The target was a bacterial plasmid stabilization protein.

Target sequence: MTRLVYRAAARRALAEIAAHIARESGSRSVAENFVDRLVAYCEKLASLPGLLGRPRPELGRDYRSIPFGNYVILLRYADQDGPRSGIYIVHIIHGARDIEAVSEPFDRDPDA

Starting minibinder: MSKKDKELEKDLVESAKSAKEAIKQISSYEGREEYKKQLKEFLKEQLDPTLEATGSEELYNAVKKKREEILNQ

Co-folded model of the target and the binder:
Amino acid sequence: MTRLVYRAAARRALAEIAAHIARESGSRSVAENFVDRLVAYCEKLASLPGLLGRPRPELGRDYRSIPFGNYVILLRYADQDGPRSGIYIVHIIHGARDIEAVSEPFDRDPDA
Amino acid sequence: MSKKDKELEKDLVESAKSAKEAIKQISSYEGREEYKKQLKEFLKEQLDPTLEATGSEELYNAVKKKREEILNQ
């Protein structure tokens, strides 16, 4: 089973997405439901074998993206067959944005 | 379809291509069949929110058709 880790940018993105949907819909319940579905989808992703998603070599080796609703999940597979094997959710961005335009160096871990 | 819809179609079709490649890594027949079942659910869970967000049946149907072609190999 592949480990699932959310990087700091992805955790902040989840909070920002929840706040945005709550404002737009006027409902915290709608926002929580969407975020719950997004998180559950990431957990299902981690339960599936293989390298899933569209390769994103412009972001770096092993980076991939998966669309979900109006958002794109940016992820990286790490250290396959090693003790740190896992999926890192690096960021979650609105699909209308250019991935390169929003990217900071994703190899950086600002919480490390 | 719009330019945004065509790019989204490509991303959604790439999800199925990557899944087909992942199936090749599973050595047992029973493992591949279980994965195919889980994969169909996984891809549907991705596609349904996308249809909700875009409202485009044309996009939805185009993706379903291309995914079927890829996964029936």

All structures and binding effects described here came from computation; none was measured.

## Variant 1: E45Y and Q46I

On the binder's second helix, Glu45 formed a salt bridge with target Lys44, and Gln46 hydrogen-bonded to the backbone of target Pro67. Both rested on target Tyr41. Replacing them gave a far poorer predicted binder, so the starting design remained the template, the best so far. The variant could not be placed reliably, possibly because those polar links had positioned the helix.

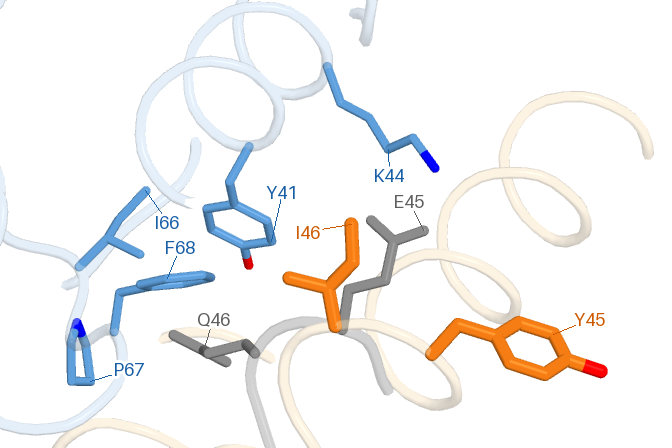
E45Y and Q46I are overlaid on the template's pose near target Tyr41, Lys44 and Pro67, with old side chains gray, new ones orange and target residues blue. Each close-up shows one of several predicted models, with close polar atoms joined by dashes; the text counts only contacts that most of the models share.

## Variant 2: F42V and E45D

Binder Phe42 lay against target Tyr41, Lys44, Leu45, Leu48 and Leu52, a turn from the binder's salt-bridging Glu45. With both shortened, the design ranked better and became the template. Val42 still touched target Tyr41, Lys44 and Leu48, and Asp45 kept the bridge. Smaller residues may have seated the helix more comfortably, though neither change was tested alone.

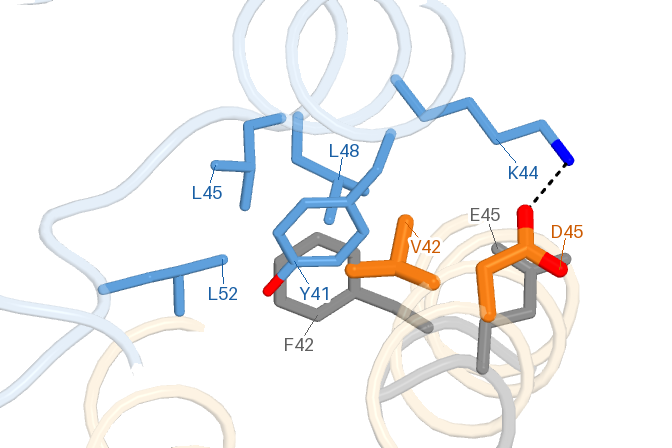
F42V and E45D are shown with target Tyr41, Lys44 and Leu48.

## Variant 3: Q46V and P49E

Binder Gln46 bonded to the backbone of target Pro67, while binder Pro49 leaned on target Phe68. The modelled interaction got weaker, and the changes were dropped. Glu49 gained a salt bridge with target Arg37, but valine's side chain cannot hydrogen-bond, and that loss may have outweighed the gain.

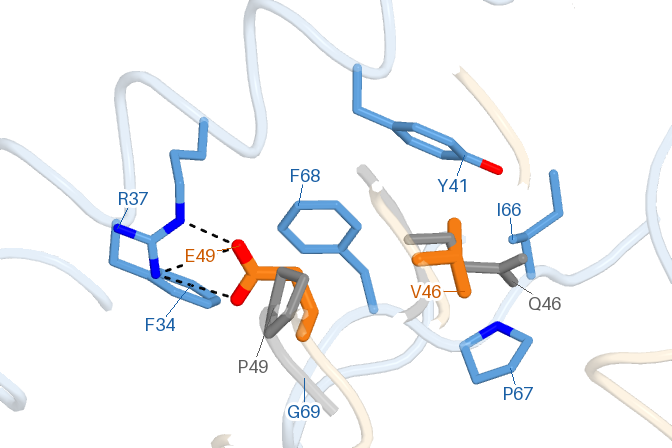
Q46V and P49E appear beside target Arg37, Tyr41, Pro67 and Phe68.

## Variant 4: E52L and A53I

Near the second helix's end, binder Glu52 paired with target Arg37, and binder Ala53 touched target Gly69. This variant ranked far worse and was discarded. No dependable binding position emerged; the missing charge or crowding against the target loop could have been responsible.

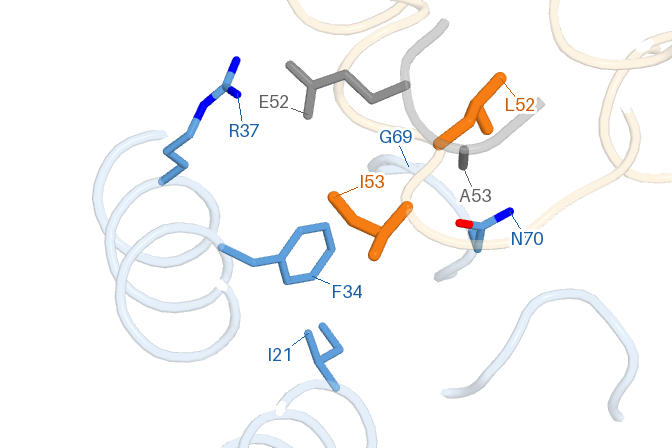
E52L and A53I are drawn with target Arg37, Gly69 and Asn70.

## Variant 5: S15G and Y35W

Ser15, on the binder's first helix, grazed target Leu52. Tyr35, on its second, covered target Leu48 and Pro49 and hydrogen-bonded to the latter's backbone. The changes were expected to hurt and were not kept. Trp35 retained the bond but lost Leu48, and glycine may also have loosened the first helix.

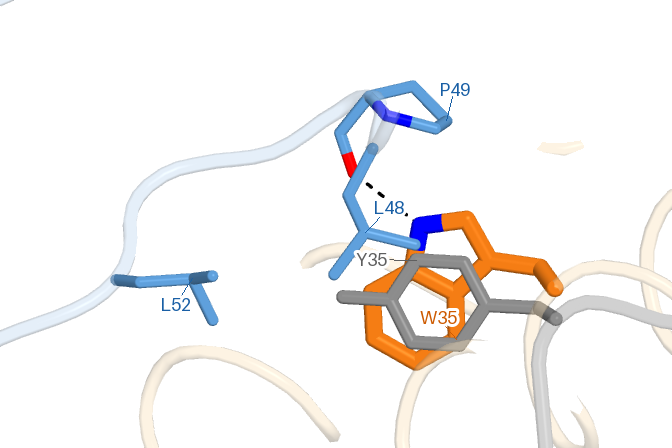
Y35W is shown against target Leu48, Pro49 and Leu52.

## Variant 6: Y35L and Q38E

Binder Tyr35 and Gln38 both contacted target Leu48, with the tyrosine also holding target Pro49. The modelled interface deteriorated, so the template stood. Leu35 touched only Pro49, without the hydrogen bond, Glu38 scarcely reached Leu48, and binder Asp45 lost its salt bridge. These losses together plausibly explained the decline.

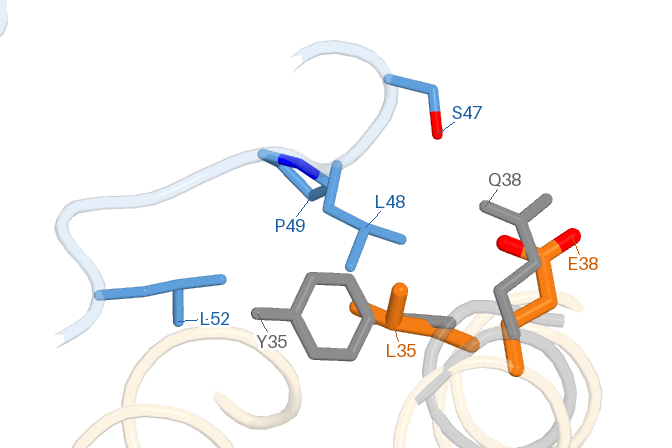
Y35L and Q38E appear with target Leu48 and Pro49.

## Variant 7: D11M and D45Y

Binder Asp11, on the first helix, paired with target Arg54 and touched target Pro67; binder Asp45 paired with target Lys44. The result was a much poorer predicted binder and was set aside. Met11 reached target Val72 and Ala96, and Tyr45 lay along target Ala40, Tyr41 and Lys44. Extra packing apparently could not replace the aspartates' salt bridges, even though binder Glu14 took over the pairing with Arg54.

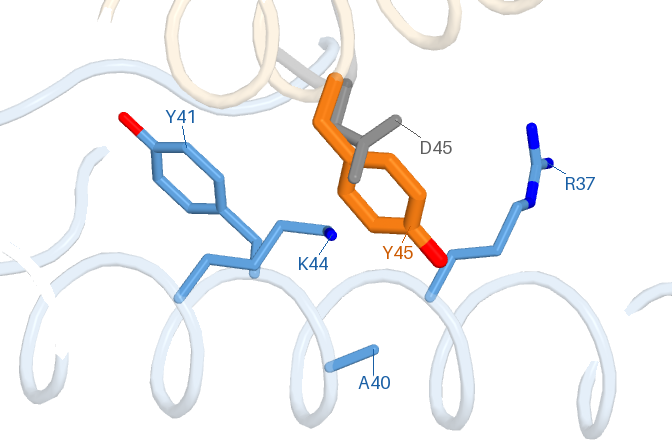
D45Y is drawn beside target Ala40, Tyr41 and Lys44.

## Variant 8: K10E and P49A

Lys10, on the binder's first helix, had no lasting target contact, and binder Pro49 rested on target Phe68. The modelled interface improved, and both changes entered the template. Ala49 still met Phe68, while Glu10 only brushed target Arg54, so contacts explained little. Alanine may have steadied the helix, or the reversed charge may have suited the nearby arginine.

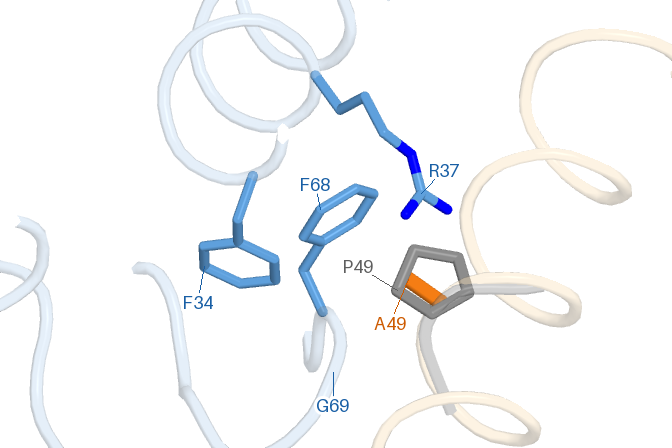
P49A is shown near target Arg37, Phe68 and Gly69.

## Variant 9: D45E and Q46E

Binder Asp45 bridged to target Lys44, and binder Gln46 bonded to the backbone of target Pro67. With glutamate at both positions, the design ranked worse and was dropped. Glu45 switched to target Arg37, and Glu46 touched Pro67 without bonding. A charged glutamate cannot donate a hydrogen bond as glutamine can, which probably contributed.

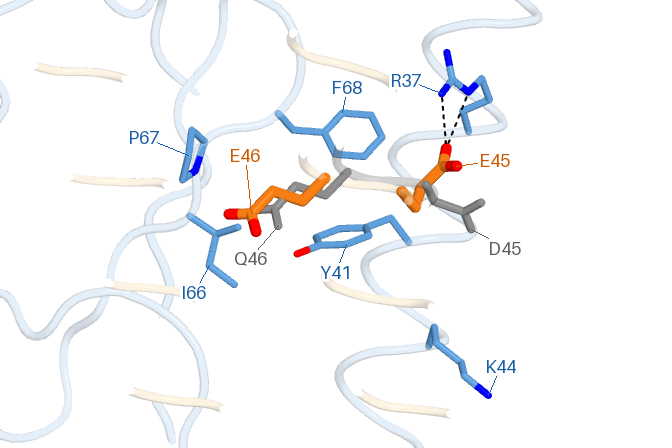
D45E and Q46E appear among target Arg37, Tyr41, Lys44 and Pro67.

## Variant 10: R32K and A53E

On the binder's second helix, Arg32 had no consistent partner, while Ala53 sat against target Gly69 and Asn70. The modelled interaction weakened, leaving the template unchanged. Yet Glu53 reached target Phe34 and hydrogen-bonded to Asn70. The contacts did not explain the decline, though partly burying a charge may have been costly.

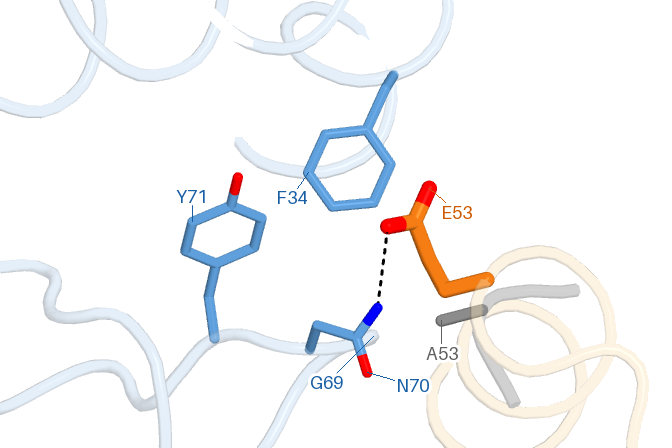
A53E is drawn with target Phe34, Gly69 and Asn70.

## Variant 11: Q46Y and T50A

Binder Gln46 engaged target Tyr41 and the Pro67 backbone; binder Thr50, a turn along, skimmed target Gly69. The pair was expected to hurt badly and was not kept. The binder's placement became uncertain, perhaps because a bulky ring could not reproduce glutamine's bonding geometry.

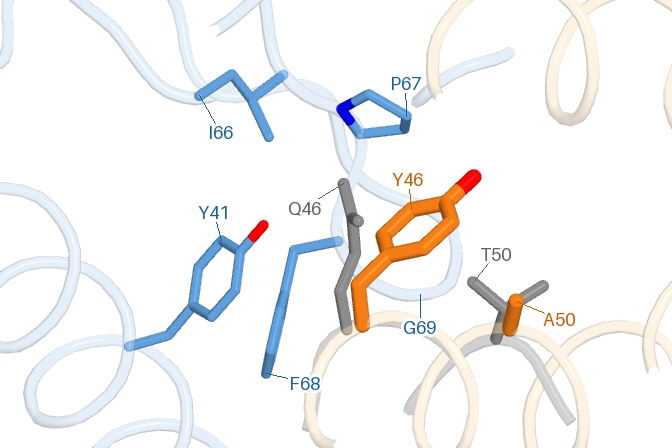
Q46Y and T50A are shown by target Tyr41, Pro67 and Gly69.

## Variant 12: Q46Y and A49L

The same replacement of binder Gln46 came with a change at binder Ala49, which touched target Phe68. This design ranked far below the template and was discarded. Again no reliable arrangement was found. The shared Q46Y was the likelier cause, although it was never isolated.

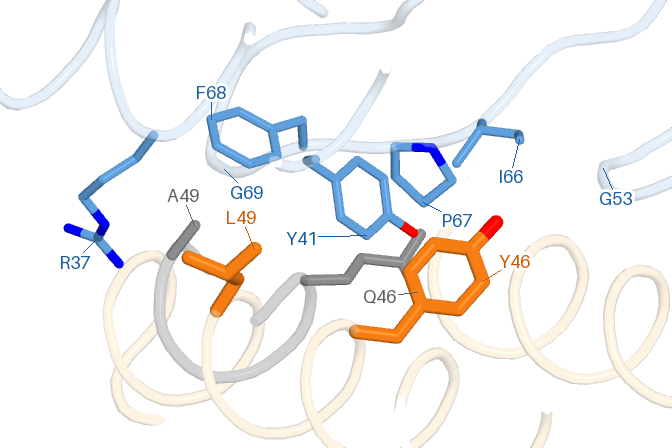
Q46Y and A49L appear near target Tyr41, Pro67 and Phe68.

## Variant 13: S15F and A22I

On the binder's first helix, Ser15 just reached target Ile66, and Ala22 grazed target Pro49 and Gly50. Enlarging both gave a far better predicted binder, which became the template. Phe15 settled against target Leu45, Leu52 and Ile66, while Ile22 lined the target loop from Pro49 to Leu52. Together they probably filled vacant, largely hydrophobic space without sacrificing polar links.

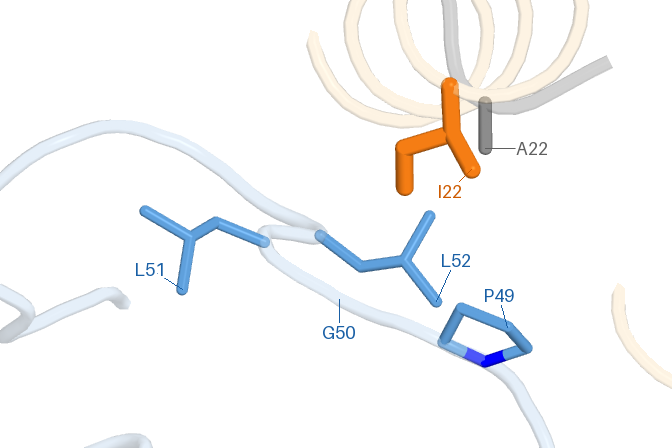
A22I is shown against target Pro49, Gly50, Leu51 and Leu52.

## Variant 14: S18Q and Q46Y

Ser18, on the binder's first helix, touched target Leu52 and bonded to the backbone of target Gly53. Binder Gln46 now hydrogen-bonded to target Tyr41 as well as Pro67. The modelled interface deteriorated sharply, and neither change was kept. Gln18 retained only Leu52, and Tyr46 lay on target Pro67 and Phe68. Losing the hydrogen bonds at both positions was the likely cost.

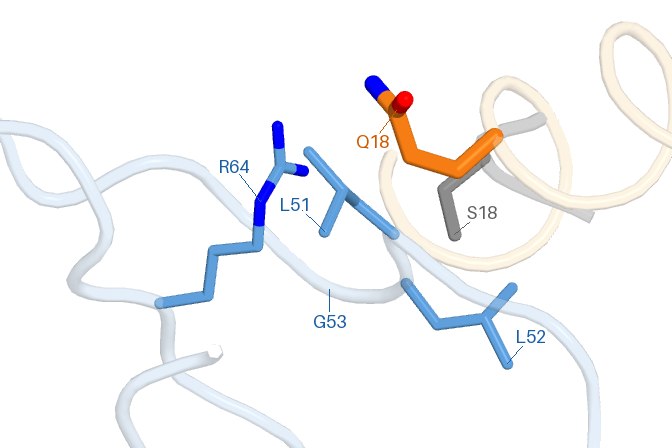
S18Q is drawn beside target Leu52, Gly53 and Arg64.

## Variant 15: Y35E and Q38E

Binder Tyr35 covered target Leu48 and Pro49, with binder Gln38 also on Leu48. The modelled interaction became much weaker, so the template stayed. The variant had no trustworthy placement, plausibly because neighboring negative charges suited this nonpolar patch poorly.

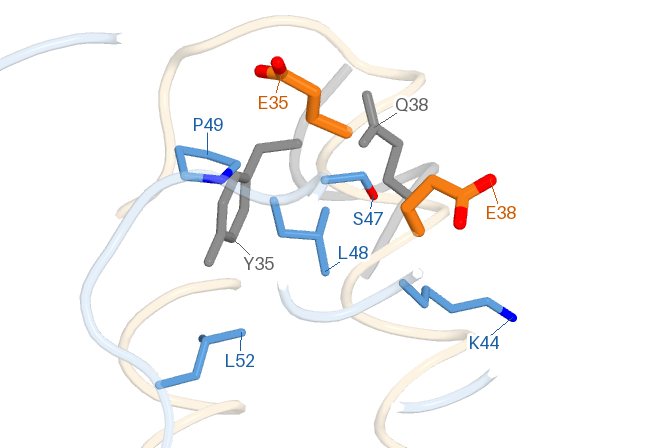
Y35E and Q38E appear with target Leu48 and Pro49.

## Variant 16: Q38E and V42F

Binder Gln38 rested on target Leu48, and binder Val42 on target Tyr41, Lys44 and Leu48. The variant ranked far worse and was dropped. Phe42 reached target Leu45, but binder Phe15 lost that contact, binder Gln46 lost its bond to target Tyr41, and Glu38 hardly met Leu48. The phenylalanines may have competed for space, although Q38E, present only in poorer variants, could also have contributed.

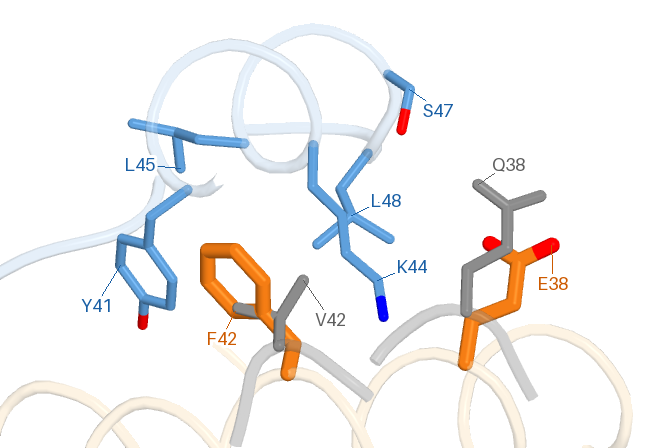
Q38E and V42F are shown with target Tyr41, Lys44, Leu45 and Leu48.

## What the predictions favored

The best design was variant 13, a far better predicted binder than the start. It carried K10E, S15F, A22I, F42V, E45D and P49A.

Final sequence: MSKKDKELEEDLVEFAKSAKEIIKQISSYEGREEYKKQLKEVLKDQLDATLEATGSEELYNAVKKKREEILNQ

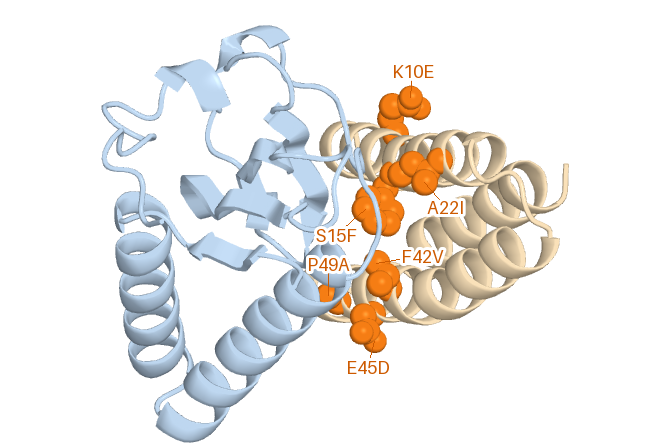
The final complex shows the target in pale blue and the binder in pale orange, with side chains changed from the start as orange spheres.

Because changes came in pairs, preferences at single positions remained inferences. On the binder's first helix, the predictions favored large hydrophobic residues at 15 and 22, covering the surface around target Leu52. Between them, small Ser18 bonded to the target backbone, while binder Leu8, Asp11 and Leu12 met target Pro67 and the aspartate paired with target Arg54.

On the second helix, they favored tyrosine at 35 and glutamine at 46 for hydrogen bonds to the target backbone, neutral glutamine at 38, and compact residues at 42, 49 and 53. Acidic side chains complemented the target's basic ones: binder Glu41 and Asp45 paired with target Lys44, and binder Glu52 with target Arg37.

The predictions disfavored replacing binder Gln46 or Tyr35, placing negative charge against target Leu48, and trading salt bridges for hydrophobic bulk. Larger side chains were expected to help where small ones had left nonpolar target surface uncovered, provided the polar links survived.